The starting design is a 75-residue minibinder that meets its target, a putative PDZ/DHR/GLGF domain protein from Methylophilaceae, in three main places. Its first helix lies against a target helix and the following loop, its second strand pairs with a target strand, and its C-terminal tail pairs with another.

Target sequence: MRLLSYMLLSFLVVANVSKAEDAKSLEEMVANQNFFINTYVESKTTNAKRIVSNAEPKIYSGTDKIADKQRMEERGFELIGYSDFKAGNVAPDLAMPQAKKVHAEVVLVYSERADKPSATAKIQQLREAKKTGQAPLEAGASYAYFASYWAKIAKPSMGVHVKVPEKDDDADGLLVMVVIDGSAAEKAGITKDDFLVSIGEVTLLKVADLTKAVTQYAGQTVDVVYTRNRMRLESKMTLN

Starting binder sequence: QERELSASDLRGMSPEEAFARLKRAAREEEEEEEEEEEDDEDKVVYHRFVAEFDENGNLVRIHYSEKILDLSTLV

Computed backbone of the complex, before any changes:
Amino acid sequence: MRLLSYMLLSFLVVANVSKAEDAKSLEEMVANQNFFINTYVESKTTNAKRIVSNAEPKIYSGTDKIADKQRMEERGFELIGYSDFKAGNVAPDLAMPQAKKVHAEVVLVYSERADKPSATAKIQQLREAKKTGQAPLEAGASYAYFASYWAKIAKPSMGVHVKVPEKDDDADGLLVMVVIDGSAAEKAGITKDDFLVSIGEVTLLKVADLTKAVTQYAGQTVDVVYTRNRMRLESKMTLN
Amino acid sequence: QERELSASDLRGMSPEEAFARLKRAAREEEEEEEEEEEDDEDKVVYHRFVAEFDENGNLVRIHYSEKILDLSTLV
Repeated sequence: MRLLSYMLLSFLVVANVSKAEDAKSLEEMVANQNFFINTYVESKTTNAKRIVSNAEPKIYSGTDKIADKQRMEERGFELIGYSDFKAGNVAPDLAMPQAKKVHAEVVLVYSERADKPSATAKIQQLREAKKTGQAPLEAGASYAYFASYWAKIAKPSMGVHVKVPEKDDDADGLLVMVVIDGSAAEKAGITKDDFLVSIGEVTLLKVADLTKAVTQYAGQTVDVVYTRNRMRLESKMTLN
Repeated sequence: QERELSASDLRGMSPEEAFARLKRAAREEEEEEEEEEEDDEDKVVYHRFVAEFDENGNLVRIHYSEKILDLSTLV
């Protein structure tokens, strides 16, 4: 009965034809596996609209996921998805088909050696392999790959990433995590680690308050009150 | 909280099918938890799925973990 579902999937004859044509080397068959596609997880999006891009994605190597995330967000990108897997050596350029499928403009690929046995375990594996005449079953190196996929977002109202501060601090307001380059917030002089206290008549205690304020004052110039190093500051801010 | 699915748990599934099932299960669990948690509405559970493949490209394990992140919101 379940073999009939495989026959229904044979409507995808392209895969079966590819499999049946010529004997391919094992290396070619493994290279045709696309782990970036197979492990892709769509990220939760913000409430900002994405700009759909048909431009060729750019793939870069990264070394610092946290710093790179901040830099991408400052440049007006949002994380739209990621791939996270362990395998043998895999070419990062294999992320390109997935990047095109999801309309990412930028892909950041991170890799590091994974699953290294301890020195003691390596010695023990080598001694057992010599005794049996067989290679250790898990002797091969593997690599951990992480790819993040980024898309440009439409111009936000204020241009900040915020969160509610930890419960144990005595600061009220919303913590600024990122300020987008060229945004209303940047022009008002707001920076990372500021606490947003109020916009116009709206006191900011929850993220919903900020959404309300930017909606209420859209297109207007309003007072924004914030704190930096426990000092109260005030600026004029023109919202989009 | 971490979980692991072995090759026997994944028997007969393509990598795409196995991940789709796990993503659905994790999303259903997340929705159930959101209904119960009022104090932490600004926090989001991040679901991380890490697949392990052998030299032939066969899926041999999926490691699942949850991480509670203080995710920032874009405005």

All structures and binding effects described here come from computation, and none has been measured. Replacements are always in the binder, and each mutant is compared with the working design, the best one so far.

## Mutant 1: Two tyrosines

Problem: Binder Pro15 rests on target Asn38, while binder Arg48 forms a salt bridge with target Asp84, near the like-charged Lys65. What do P15Y and R48Y do?

Solution: The predicted effect is negative, and the starting design stays. The mutant cannot be placed reliably on the target. Losing the salt bridge may matter, but neither replacement is tested alone.

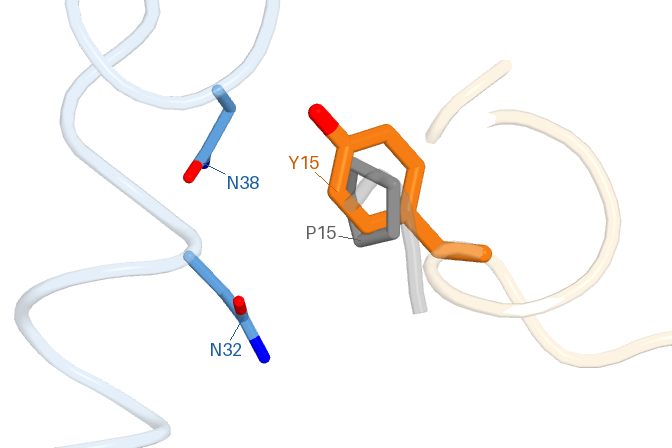
P15Y beside target Asn32 and Asn38, with the old side chain gray, the new one orange and target residues blue. In every panel, a dashed line is a polar contact in that particular model; the text counts only contacts that most of the models share.

## Mutant 2: Loops and tail

Problem: Binder Asp40 has no steady partner, Asp42 touches target Val164, Asn56 grazes target Val30, and Leu74 lies against target Ile153, Pro156 and His161. How do D40E, D42G, N56Y and L74A fare?

Solution: The predicted effect is neutral, and none is kept. The binder shifts, the replaced loop residues make no lasting contact, and Ala74 retains only target His161. Binder Thr73 also loses its hold on target Val162 and Val207. The contacts don't explain why these losses are tolerated.

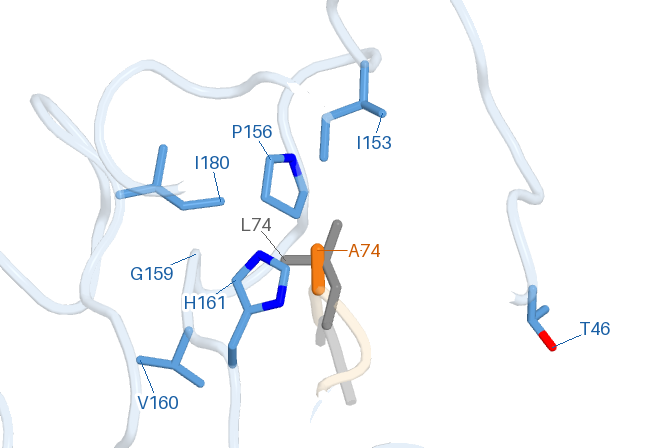
L74A among target residues including Ile153, Pro156 and His161.

## Mutant 3: A ring in the tail

Problem: Binder Thr73 pairs its backbone with target Val162 and leans on target Val207. Does T73Y make a difference?

Solution: Little changes in the prediction, so threonine stays. Tyr73 keeps both contacts, while a shift brings binder Glu55 against target Gly140. Backbone pairing probably leaves some freedom in the side chain.

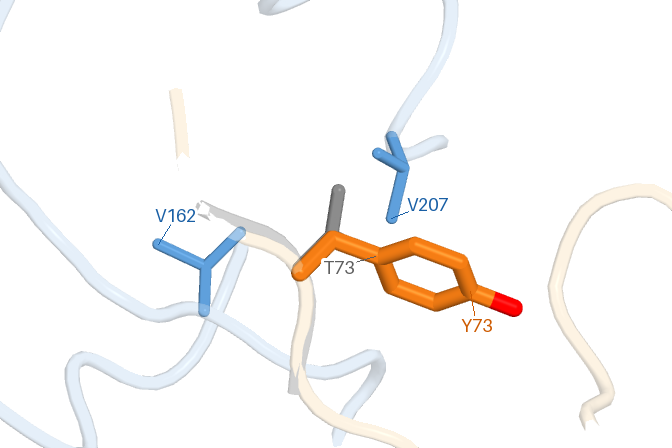
T73Y with target Val162 and Val207.

## Mutant 4: Before the tail

Problem: Binder Leu71, in a loop, only brushes target Val162 and Lys163. What follows from L71A?

Solution: The predicted effect is positive, and L71A enters the working design. Alanine brushes the same residues, so the contacts offer no explanation. Perhaps a large hydrophobic side chain is a burden where it has so little to rest on.

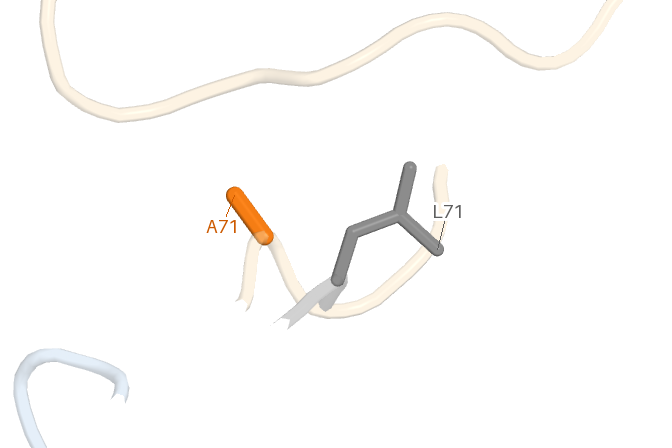
L71A, with no target residue near enough to draw.

## Mutant 5: An amide on the strand

Problem: Binder Val50 sits against target Asp84. How does the polar replacement V50N compare?

Solution: With a neutral predicted effect, it is set aside. Asn50 adds a hydrogen bond to target Asp84, the binder shifts, and the backbone of its Phe49 bonds to target Tyr82. These bonds may only repay the cost of taking polar groups out of water.

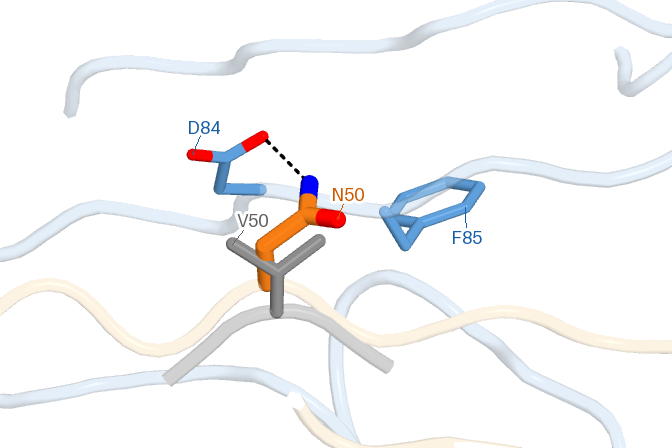
V50N next to target Asp84 and Phe85.

## Mutant 6: Strand and terminus

Problem: Binder Ala51 pairs with the backbone of target Asp84 and Lys86, and binder Glu52 grazes that lysine. In the tail, Leu74 touches target Ile153, Pro156 and His161, while Val75 bonds to the backbone of target Met158, Gly159 and Val160 and nestles against target Leu210 and Val214. What about A51I, E52F, L74E and V75T?

Solution: Together they have a negative predicted effect and are dropped. No dependable bound arrangement emerges. Making the tail polar where it meets hydrophobic residues is a plausible cause, though the strand replacements could also contribute.

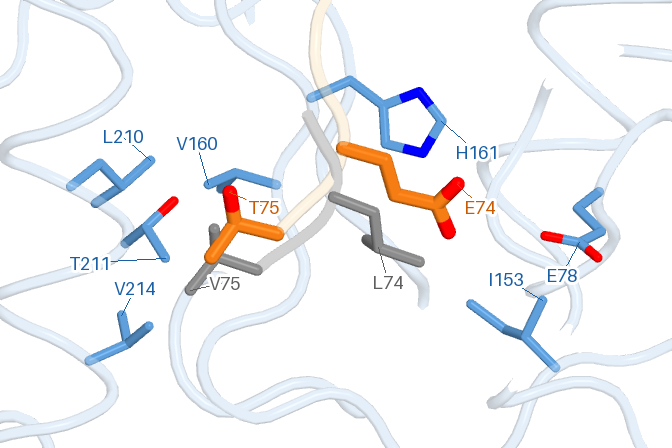
V75T and L74E with target residues including Ile153, His161, Leu210 and Val214.

## Mutant 7: Strand and loops

Problem: Binder Val50 touches target Asp84, Ala51 pairs with the target strand, Asn56 has no steady partner, and Ser72 skims target His161, Val162, Lys163 and Met177. What comes of V50R, A51I, N56T and S72L?

Solution: The predicted effect is strongly negative, and the working design stands. The binder's placement is uncertain. Larger side chains may crowd the interface, and although A51I also appears in the previous mutant, it is never isolated.

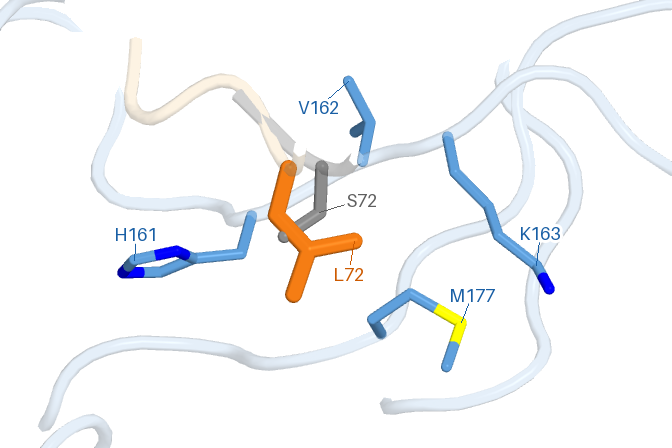
S72L near target His161, Val162, Lys163 and Met177.

## Mutant 8: One hydroxyl

Problem: Binder Tyr46 rests against target Tyr82. What happens when Y46F removes its hydroxyl?

Solution: Tyrosine stays, because the predicted effect is negative. There is no trustworthy complex to inspect, but the result suggests that the hydroxyl matters, either at the interface or within the binder's fold.

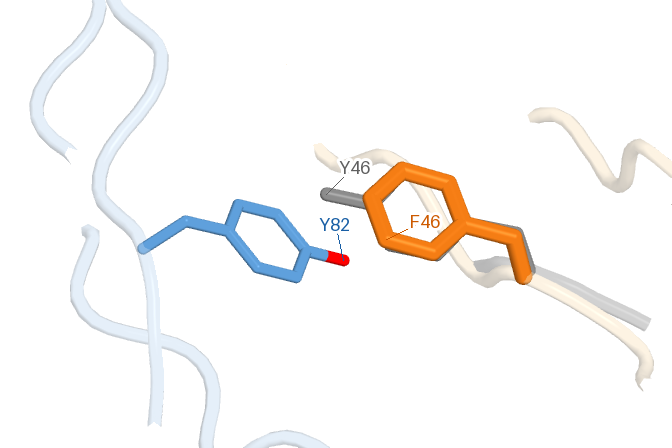
Y46F beside target Tyr82.

## Mutant 9: Helix, strand and tail

Problem: In the working design, Phe19 touches target Asn38 and Thr39, Arg48 now only grazes target Tyr82 and Asp84, Val50 meets that aspartate, and Thr73 contacts target Val162 and Val207. How do F19M, R48H, V50H and T73I fare?

Solution: The predicted effect is positive, and all four are carried forward. Both histidines hydrogen-bond to target Asp84 and lie against it, with His48 also reaching target Tyr82 and His50 reaching target Phe85 and Lys86. Met19 keeps target Thr39, and Ile73 keeps threonine's partners. The backbone of binder Val45 gains a bond to target Lys44, and the backbone bond to target Tyr82 passes from binder His47 to Phe49.

Histidine may suit this strand by combining a flat ring with hydrogen bonding, and isoleucine is a natural neighbor for valine. Still, no single replacement can claim the gain.

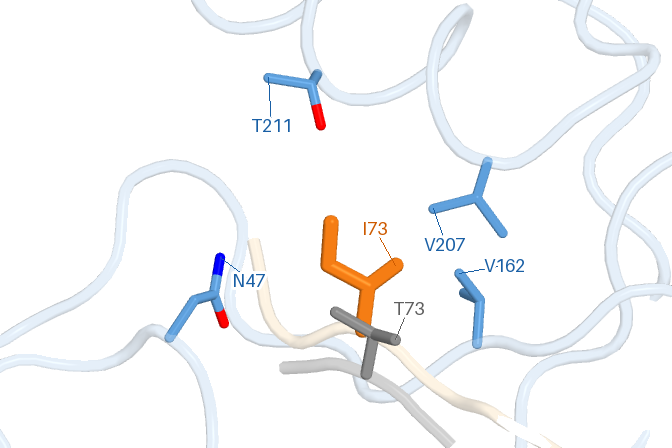
T73I with target Asn47, Val162, Val207 and Thr211.

## Mutant 10: Leucine on the strand

Problem: Binder Tyr46 now lies against target Lys44. What does Y46L do?

Solution: This replacement has a negative predicted effect and is discarded. Leu46 finds no steady partner, and binder Val45 loses its backbone bond to target Lys44. Since phenylalanine also fell short, a hydrophobic side chain alone seems insufficient here.

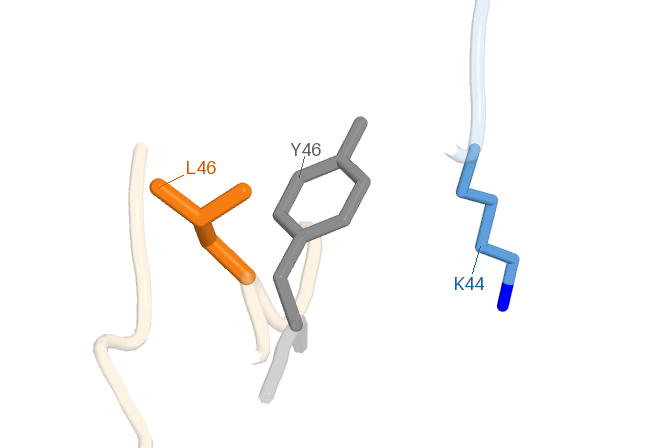
Y46L beside target Lys44.

## Mutant 11: Glycine in a loop

Problem: Binder Glu55 makes only glancing contact with target Gly140. How does E55G turn out?

Solution: The predicted effect is positive, so E55G joins the working design. Gly55 has no lasting target contact, leaving the gain unexplained at the interface. Glycine may let the loop turn more comfortably.

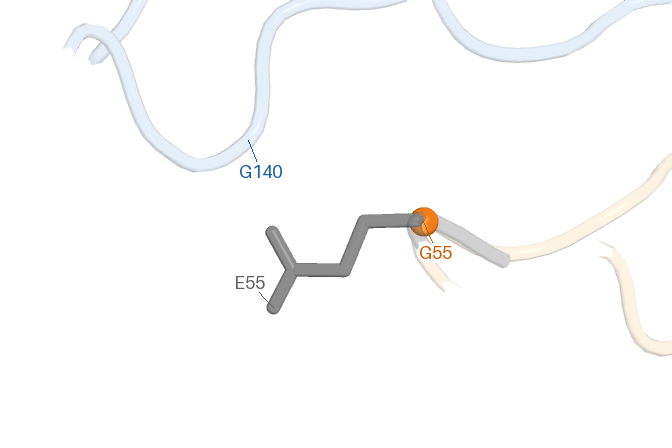
E55G near target Gly140.

## Mutant 12: A shorter acid

Problem: Binder Glu16 lightly touches target Asn32 and Asn38. Does E16D, which keeps the charge, change anything?

Solution: It does: the predicted effect is negative, and glutamate remains. Asp16 grazes only target Asn38, and binder His48 no longer rests against target Asp84. Aspartate's shorter reach or weaker preference for helices could be responsible.

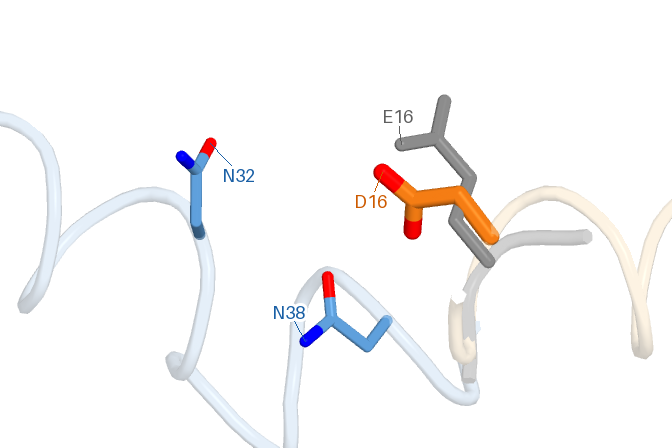
E16D with target Asn32 and Asn38.

## Mutant 13: Threonine and proline

Problem: Binder Val60 has no steady target contact, while Leu74 sits among target Ile153, Pro156, His161 and Ile180. What follows from V60T and L74P?

Solution: A strongly negative predicted effect rules out the pair. Thr60 still has no partner, and Pro74 touches target Ala48, Ile153 and His161. The binder shifts, gaining a bond from Ser72 to target His161 but losing strand contacts with target Lys44 and Lys86. Alanine was tolerated at position 74 in mutant 2, so proline's constrained backbone is a likelier cause than its size, though V60T may contribute.

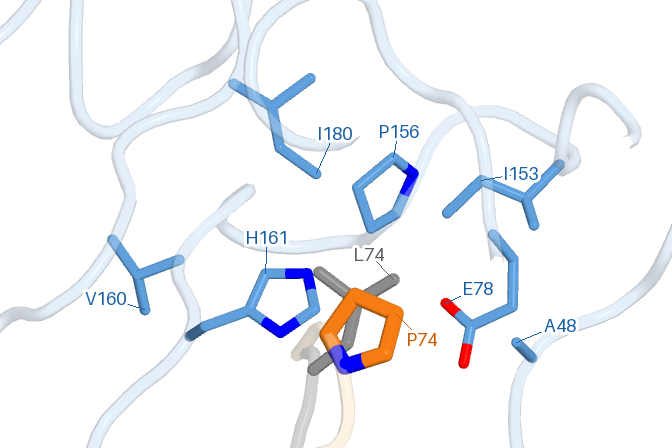
L74P among target residues including Ala48, Ile153, Pro156, His161 and Ile180.

## Mutant 14: Valine in the helix

Problem: Binder Lys23 hydrogen-bonds to the backbone of target Tyr40 and lies along target Val41. What does K23V bring?

Solution: The predicted effect is strongly negative, and lysine stays. Val23 makes no steady contact. Although binder Met19 picks up target Val41, binder Glu34, Val45 and Tyr46 all lose contacts with target Lys44. The binder's long lysine probably helps hold this whole target loop in place.

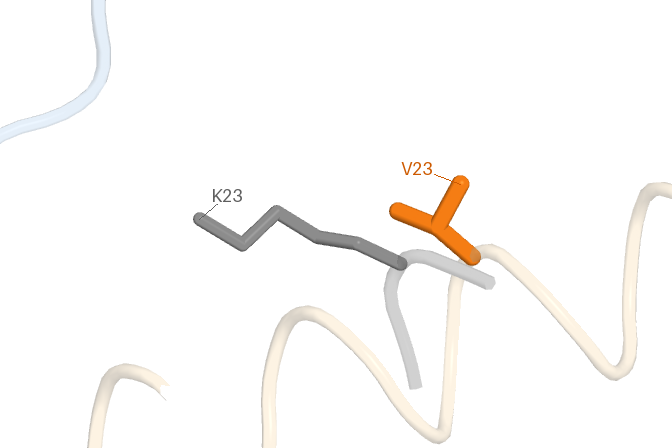
K23V, with the old binder laid onto the new pose and no target residue close enough to draw.

## Mutant 15: Alanine on the strand

Problem: Binder Phe49 presses against target Val41, and its backbone bonds to target Tyr82. How does F49A fare?

Solution: The mutant is rejected, with a strongly negative predicted effect. It has no reliable position on the target. Removing the ring likely leaves a hydrophobic gap at the interface, and may also loosen the binder's fold.

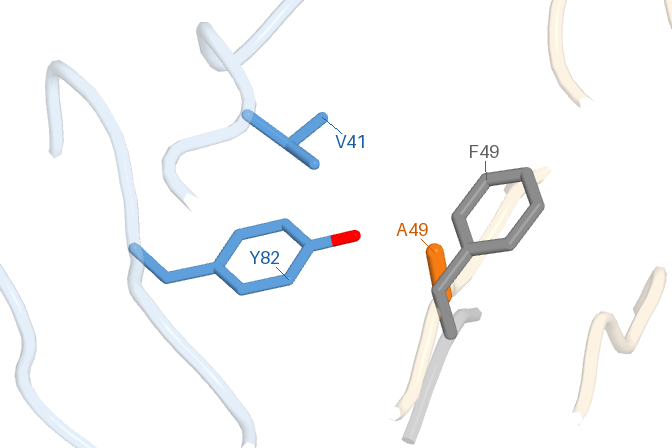
F49A with target Val41 and Tyr82.

## Mutant 16: One smaller, one larger

Problem: Binder Met19 touches target Thr39, while Ile73 pairs with target Val162 and leans on target Val207. What do M19S and I73Y do together?

Solution: Their predicted effect is strongly negative, and neither is kept. Tyr73 preserves both contacts, but Ser19 has none that last. Binder Lys23 lets go of target Tyr40 and Val41, and binder Glu34 loses its salt bridge to target Lys44. Because tyrosine at 73 earlier matched threonine, suspicion falls mainly on the small, polar serine, though giving up isoleucine may also cost something.

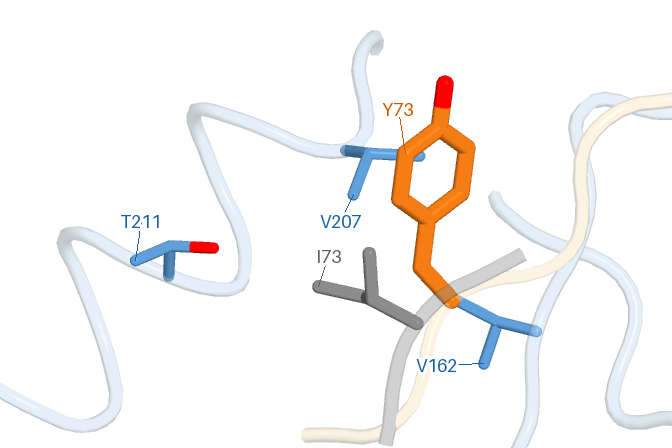
I73Y beside target Val162, Val207 and Thr211.

## Mutant 17: Outside the contacts

Problem: Neither Glu37 in the binder's first helix nor Ile68 in its third strand touches the target steadily. What comes of E37L and I68V?

Solution: The predicted effect is positive, and both are adopted. Neither new residue gains a steady partner, and a salt bridge between binder Asp70 and target Lys163 disappears, so the contacts don't account for the result. One possibility is reduced repulsion within the binder's very acidic helix.

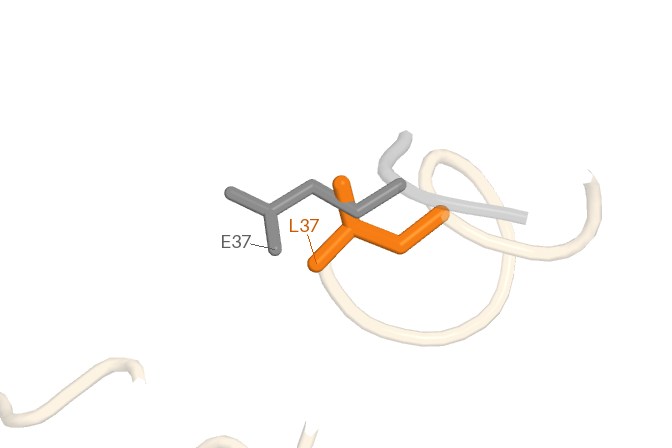
E37L, with no target residue within drawing distance.

## What this target wants

Mutant 17 is the best design overall, predicted to be far better than the start. It carries F19M, E37L, R48H, V50H, E55G, I68V, L71A and T73I.

Final binder sequence: QERELSASDLRGMSPEEAMARLKRAAREEEEEEEEELEDDEDKVVYHHFHAEFDGNGNLVRIHYSEKVLDASILV

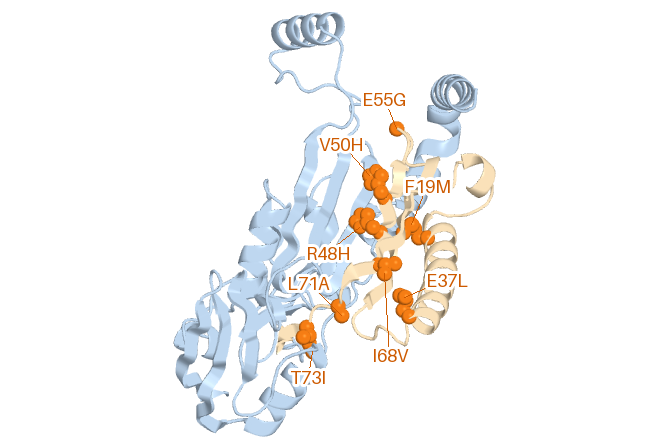
The whole final complex, with the target pale blue, the binder pale orange and side chains that differ from the start as orange spheres.

On the binder's helix, the predictions favor a sizeable hydrophobic residue at 19 against target Thr39, and lysine at 23 to reach target Tyr40 and Val41. Binder Glu34 adds a salt bridge to target Lys44, and glutamate is preferred to aspartate at 16.

On the second strand, they favor tyrosine at 46 and phenylalanine at 49. Histidines at 48 and 50 appear to suit target Asp84, although they arrived with other replacements. Binder Ala51 and Phe53 supply backbone pairing, and the latter's ring lies among target Phe35, Thr39, Phe85 and Ala87.

In the tail, the favored design pairs its backbone with the target and offers hydrophobic side chains: Ile73 to target Val207, Leu74 to target Ile153, His161 and Ile180, and Val75 to target Leu210 and Val214. Small residues are favored at binder loop positions 55 and 71.

The predictions argue most clearly against trimming binder Lys23 or Phe49, and against swapping Tyr46 for a purely hydrophobic residue. Less certainly, because these came in combinations, they discourage serine at 19, isoleucine at 51, proline at 74 and a polar end to the tail.